The starting design is a 71-residue minibinder that lays two helices across its target, a group-specific protein from Bacillaceae.

Target: MKFYIASSLSNKEQVRYLASRLEEKGFLHTYDWTKNENVNTLEKLAAIGEAEKAAVMDANFFILVLPGGFGSHTELGMAIGSGKRIYIYSASNEPFNPEKTTTFYHIDGISKFVGDFDQFVGHIIKMELAYNA

Starting binder: GGGDDDDSERARRARQLRILLQFIAFDMAMADEEMRENKGDEELQRYLRAAMKWLQRFYREVLRELEELEN

Predicted starting complex, target first:
Amino acid sequence: MKFYIASSLSNKEQVRYLASRLEEKGFLHTYDWTKNENVNTLEKLAAIGEAEKAAVMDANFFILVLPGGFGSHTELGMAIGSGKRIYIYSASNEPFNPEKTTTFYHIDGISKFVGDFDQFVGHIIKMELAYNA
Amino acid sequence: GGGDDDDSERARRARQLRILLQFIAFDMAMADEEMRENKGDEELQRYLRAAMKWLQRFYREVLRELEELEN
Repeated sequence: MKFYIASSLSNKEQVRYLASRLEEKGFLHTYDWTKNENVNTLEKLAAIGEAEKAAVMDANFFILVLPGGFGSHTELGMAIGSGKRIYIYSASNEPFNPEKTTTFYHIDGISKFVGDFDQFVGHIIKMELAYNA
Repeated sequence: GGGDDDDSERARRARQLRILLQFIAFDMAMADEEMRENKGDEELQRYLRAAMKWLQRFYREVLRELEELEN
């Protein structure tokens, strides 16, 4: 089973940790954007965008570690539109406040997790191992 | 006869593509706002302009797919 992680550059350590934990369990990372460096031309940006688009489509499950960066919501939309299993993490309830205009996270079939990041990692591993059993 | 499953599948995909258009539009609006708020950061401006071009192209691709399903 393959996974893609959407987030922001500020969350690189969390993304790398989550990916490492999933890879230890035999899951395949479709594209590791945390390894991208010196993205400073239109050609490089376009190639990365196409690789990320393909990687989301190739994944069996999609993970969004909030706060997300630019393009992360487009990737979430692609995951929803392709029927992927979706996991969204936040350290707090703030992004899920029903008074905010960004209510996309409340679409049916999205697994939302608030709290400890290690518990989120364990939760995904448990759910995906059971799903594949 | 079983053509009804194909029509339901096309309708589902069309709804999913319409949702995707909304997400793309959201990211384009956020990029545009960030460009206005950070006019002095030339590296960020270059990145956001390239991201906007990519999003606009993708938006048009999705629109074309949607038209093929619904026309």

On the first helix, Phe23 nestles among the target's His73, Leu76, Gly77, Ile80 and Phe104, while Asp27 hydrogen-bonds to target Thr74. The second helix covers the target's Leu42, Leu45 and Ala46, and both helices touch its Phe70 loop.

All structures and binding outcomes here are computed, not measured. Each design modifies the best one so far, called the reference, and swaps always refer to binder residues.

## Design 1: Positions 27 and 58

With Asp27→Asn and Phe58→Leu in place, the binder is predicted to underperform the reference. It has no reliable pose, so its contacts are unknown. Asp27 bonds to both the backbone and side chain of target Thr74, and neutral asparagine may be a weaker acceptor. Leucine also offers the target's Lys53, Thr74 and Met78 less surface, so either swap could be responsible.

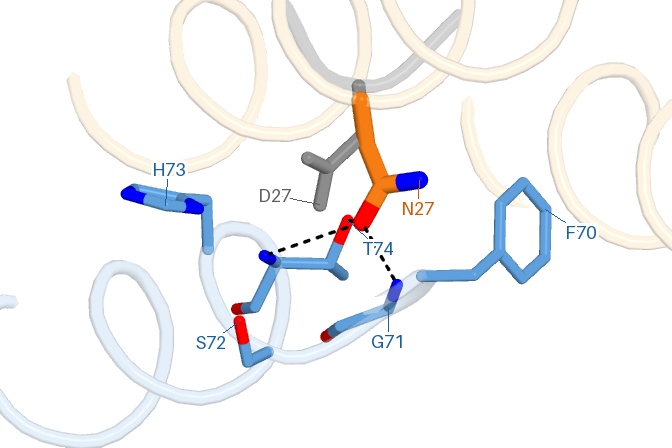
Asp27→Asn near target Gly71, His73 and Thr74, with the old side chain gray, the new one orange and target residues blue. Throughout, dashed lines are the polar contacts of just the one model drawn; a bond that most other predictions lack is treated as absent in the text.

## Design 2: Positions 23, 27 and 48

If Phe23→Arg, Asp27→Gln and Leu48→Ile are introduced, the target is expected to find the binder a looser partner. Again, no dependable pose emerges. Arginine brings charge to a largely nonpolar patch, glutamine is longer than aspartate and uncharged, and isoleucine reshapes a contact with target Phe70. Their effects cannot be separated.

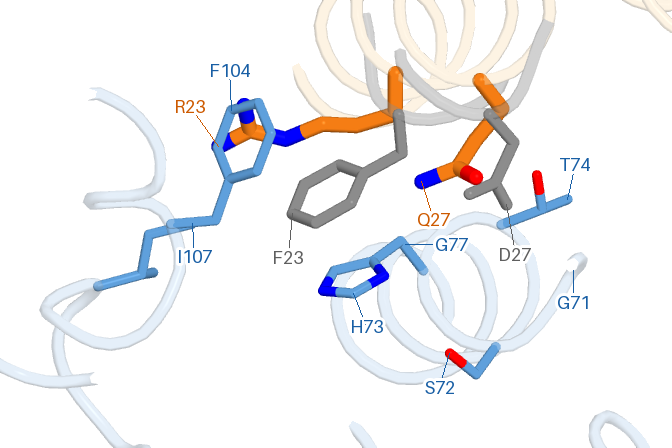
Phe23→Arg and Asp27→Gln, laid onto the reference's pose, near target His73, Thr74 and Phe104.

## Design 3: Positions 23 and 48

Phe23→Met with Leu48→Lys is flagged for little change in predicted affinity. Methionine keeps the ring's partners except target Ile80, suggesting that a flexible hydrophobic chain can serve here. Lysine only grazes target Phe70. Elsewhere, binder Arg13 takes over Gln16's hydrogen bond to target Gly81. The starting design remains the reference.

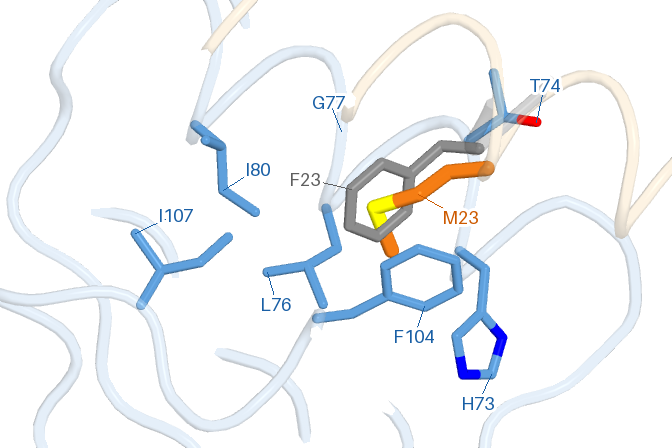
Phe23→Met among target His73, Leu76, Gly77, Ile80 and Phe104.

## Design 4: Positions 27, 34 and 58

For the Asp27→Trp, Glu34→Gln and Phe58→Tyr variant, computed affinity decreases, and the model cannot place the binder with confidence. Tryptophan probably crowds the small polar site beside target Thr74. The other swaps look milder, though neither is cleared.

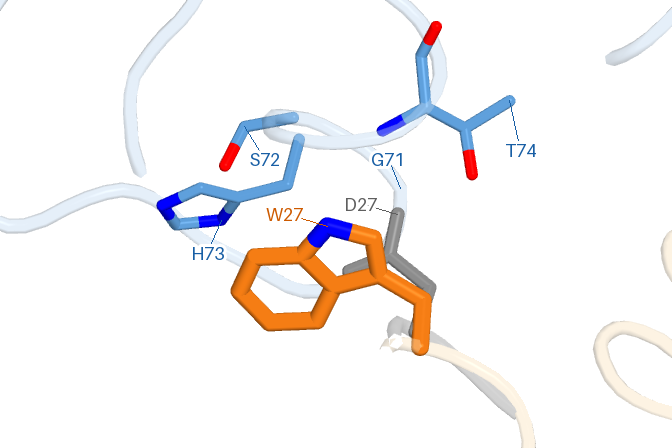
Asp27→Trp, laid onto the reference's pose, beside target Gly71, Ser72, His73 and Thr74.

## Design 5: Positions 47, 48 and 50

If Tyr47→Phe, Leu48→Asp and Ala50→Phe are made, the binder should bind about equally well, according to the prediction. Phe47 retains target Leu45 and Phe70 without the hydroxyl. Phe50 adds target Ala46 to its contacts with Leu42 and Leu45, while Asp48 lets go of Phe70. Gain and loss may cancel, and none of these swaps is kept.

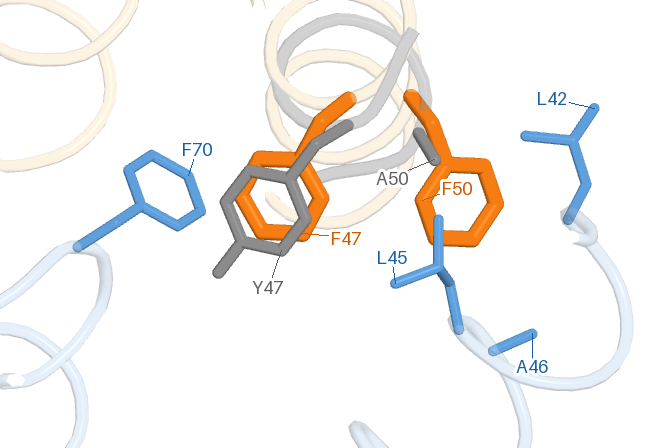
Ala50→Phe and Tyr47→Phe against target Leu42, Leu45, Ala46 and Phe70.

## Design 6: Positions 50 and 51

The Ala50→Leu and Ala51→Met variant is predicted to bind better. Leu50 meets target Leu42 and Leu45, as alanine did, but with more nonpolar surface. Met51 brushes target Leu45 and Phe70, where alanine had no steady contact. Together they plausibly fill the space better, and this becomes the reference.

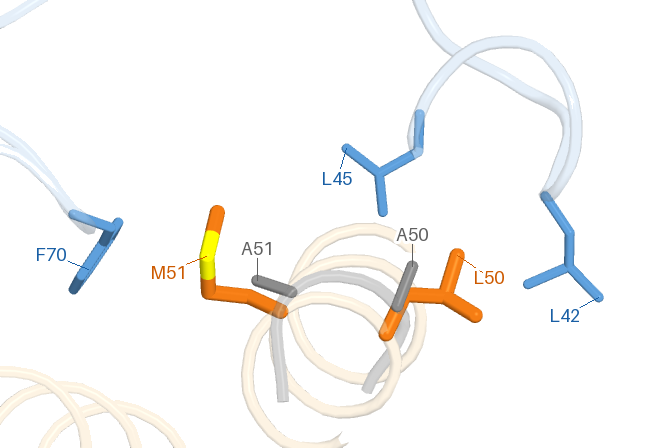
Ala50→Leu and Ala51→Met near target Leu42, Leu45 and Phe70.

## Design 7: Position 19

With Ile19→Val in place, the modelled binder appears to match the reference. Neither side chain touches the target consistently, which may be why trimming one carbon matters little. Ile19 stays.

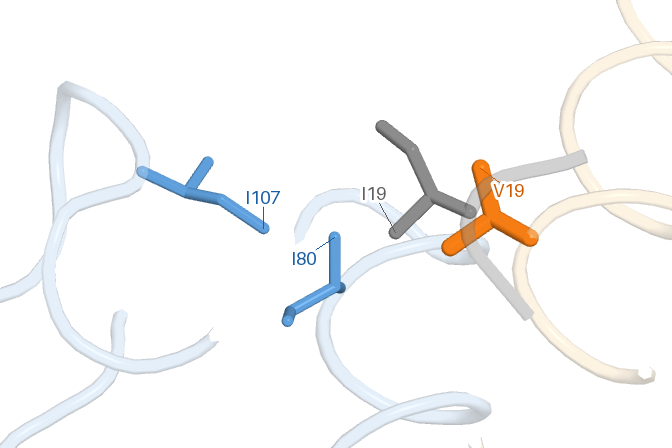
Ile19→Val near target Ile80 and Ile107.

## Design 8: Positions 27, 50 and 57

Given Asp27→Ile, Leu50→Phe and Arg57→Gln, the target is predicted to find the binder a far looser partner. No trustworthy pose remains. Isoleucine cannot reproduce aspartate's hydrogen bonds to target His73 and Thr74, and glutamine cannot keep Arg57's salt bridge to target Glu50. Phe50 was tolerated earlier. Every design replacing Asp27 has lost its pose, which implicates that residue, although it never changes alone.

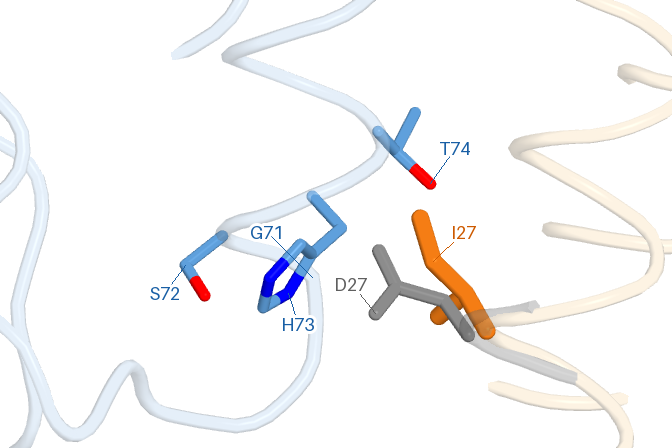
Asp27→Ile, laid onto the reference's pose, beside target Gly71, His73 and Thr74.

## Design 9: Positions 26 and 54

The flag on Phe26→Ala with Trp54→Tyr reads no real change in expected affinity. Ala26 gives up target His73 and Thr102, retaining Phe104. Tyr54 trades target Lys53 for Ala46 and hydrogen-bonds to target Glu50 and the Gly49 backbone. Those bonds may offset the lost packing. Design 6 remains the reference.

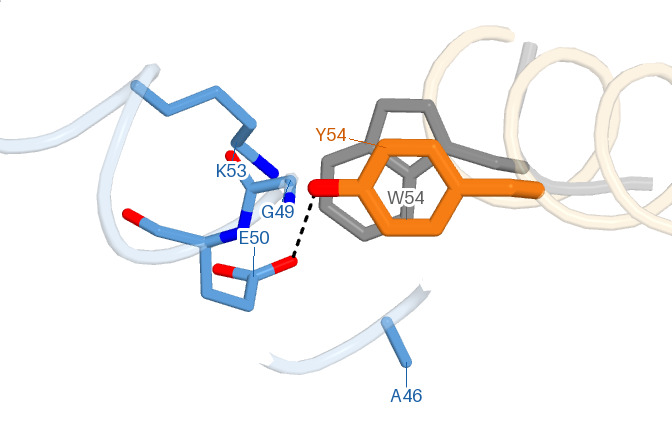
Trp54→Tyr near target Ala46, Gly49, Glu50 and Lys53.

## Design 10: Positions 48 and 58

With Leu48→Pro and Phe58→Leu, predicted affinity increases. Proline still touches target Phe70, while Leu58 loses target Lys53 and only skims Thr74 and Met78. Those contacts hardly explain a gain, but binder Met30, Ala31 and Tyr47 now also meet Phe70, so the helices may sit better around it. Both swaps carry forward. Leu58's presence here also points toward Asn27 as the trouble in design 1.

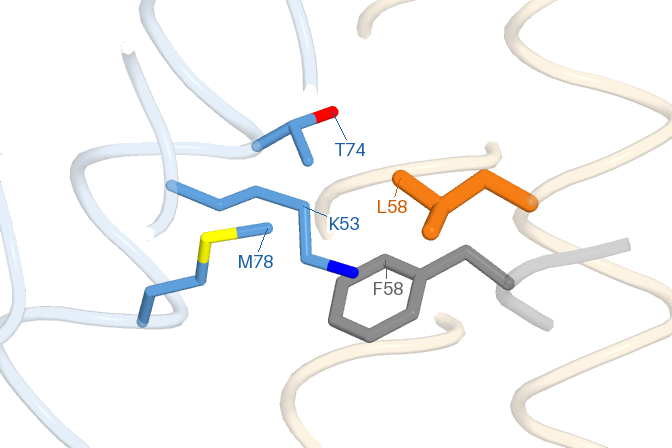
Phe58→Leu near target Lys53, Thr74 and Met78.

## Design 11: Positions 47 and 54

If Tyr47→Phe and Trp54→Tyr are made, the binder is expected to bind about as well. Phe47 stays on target Phe70, again suggesting a dispensable hydroxyl. Tyr54 keeps target Leu45 and Ala46 but loses Gly49 and Glu50, forming none of its earlier hydrogen bonds. The reference is unchanged.

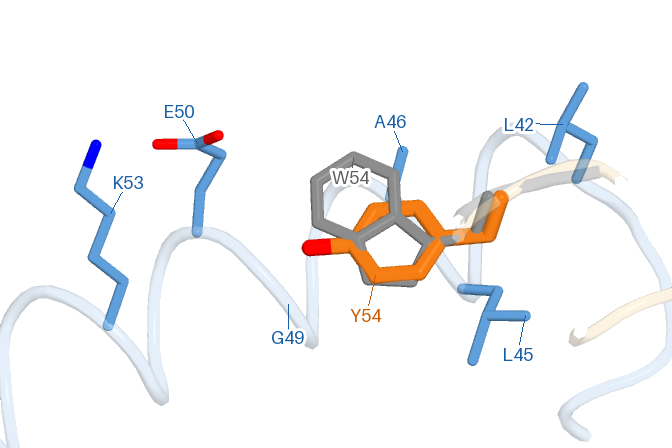
Trp54→Tyr beside target Leu45, Ala46, Gly49 and Glu50.

## Design 12: Positions 26 and 34

The Phe26→Trp and Glu34→Arg variant binds about as well in the model. Trp26 keeps target His73 and Phe104, exchanging Thr102 for Thr103 and Tyr105 with no net benefit. Arg34 lies against target Phe70 as glutamate did, so that contact probably depends little on charge. Neither swap is adopted.

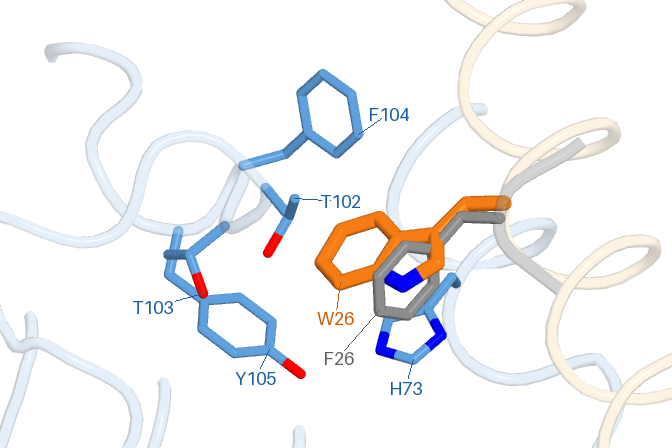
Phe26→Trp among target His73, Thr102, Thr103, Phe104 and Tyr105.

## Design 13: Positions 30 and 55

With Met30→Phe and Leu55→Phe in place, the binder is predicted to outbind the reference. Phe30 adds target Gly69 to methionine's contact with Phe70. Leu55 scarcely reached target Thr74, whereas Phe55 rests on Phe70 and Gly71. Flat rings likely suit this loop, since glycines leave its backbone accessible. The pair enters the reference with shared credit.

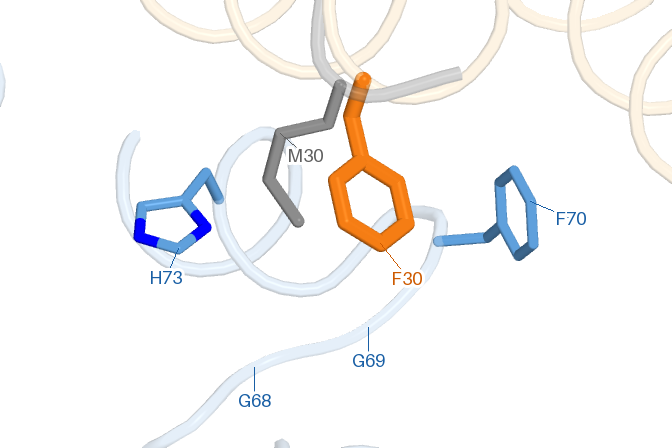
Met30→Phe beside target Gly68, Gly69, Phe70 and His73.

## Design 14: Position 31

If Ala31→Val is engineered in, the target is expected to find the binder a tighter partner. Both residues contact only target Phe70, but valine's extra methyl groups probably fit more snugly against the ring. This swap earns the credit alone and is kept.

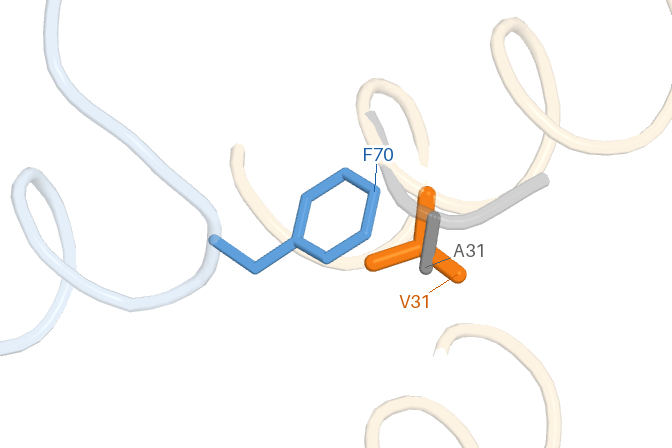
Ala31→Val against target Phe70.

## Design 15: Positions 26, 44 and 54

Phe26→Leu, Leu44→Phe and Trp54→Tyr together flag a predicted affinity gain. Leu26 keeps target His73 and Phe104 but drops Thr102, and position 44 has no lasting target contact either way. Tyr54 shifts from target Gly49 and Glu50 toward Leu42 and Leu45, retaining Ala46. Binder Ile19 now reaches target Gly77 and Ile80, and Asp27 adds a hydrogen bond to target His73.

Tyr54 appeared in two neutral designs, so the benefit may depend on its companions. All three swaps carry forward.

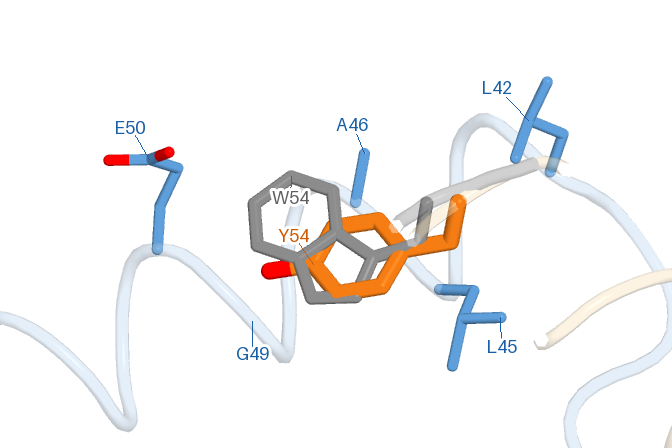
Trp54→Tyr among target Leu42, Leu45, Ala46, Gly49 and Glu50.

## Design 16: Positions 26 and 30

With Leu26→Lys and Phe30→Tyr, computed affinity decreases. Lys26 still touches target His73 and Phe104, and Tyr30 still touches Gly69 and Phe70, so the contacts don't explain the drop. Shielding a new charge or hydroxyl from water may be costly. Both swaps are discarded.

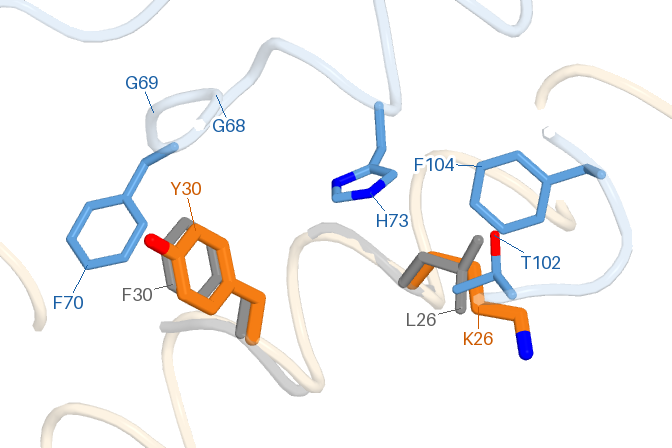
Phe30→Tyr and Leu26→Lys near target Gly69, Phe70, His73 and Phe104.

## What the target wants

Design 15 is the overall best, with a confidently modelled interface and far better predicted binding than the start.

Final binder: GGGDDDDSERARRARQLRILLQFIALDMAFVDEEMRENKGDEEFQRYPRLMMKYFQRLYREVLRELEELEN

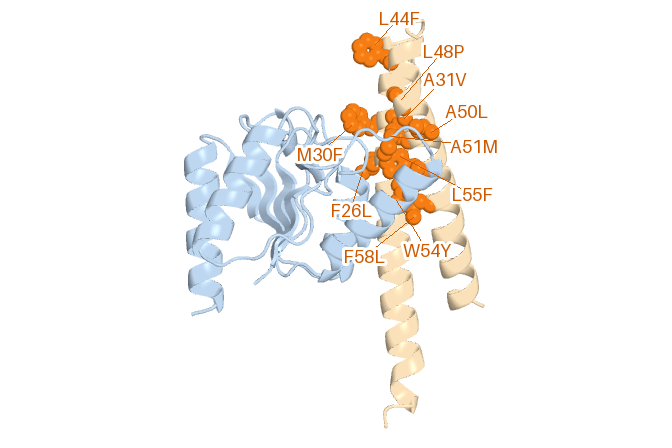
The final complex, with the target pale blue, the binder pale orange and side chains that differ from the start as orange spheres.

The predictions favor a small polar anchor amid hydrophobic packing. The anchor is binder Asp27, hydrogen-bonded to the target's Gly71, His73 and Thr74. Nearby, position 23 suits phenylalanine or methionine.

Target Phe70 is best surrounded by nonpolar binder residues: rings at 30, 47 and 55, valine at 31, proline at 48 and methionine at 51. Binder Leu50 and Tyr54 cover the target's Leu42 and Leu45, and position 26 accepts nonpolar side chains of many sizes.

The models argue against replacing Asp27 and, more tentatively, against charge at 23 or 26 and a hydroxyl at 30. Those warnings all come from combined swaps, and whether any of these designs really binds remains unknown.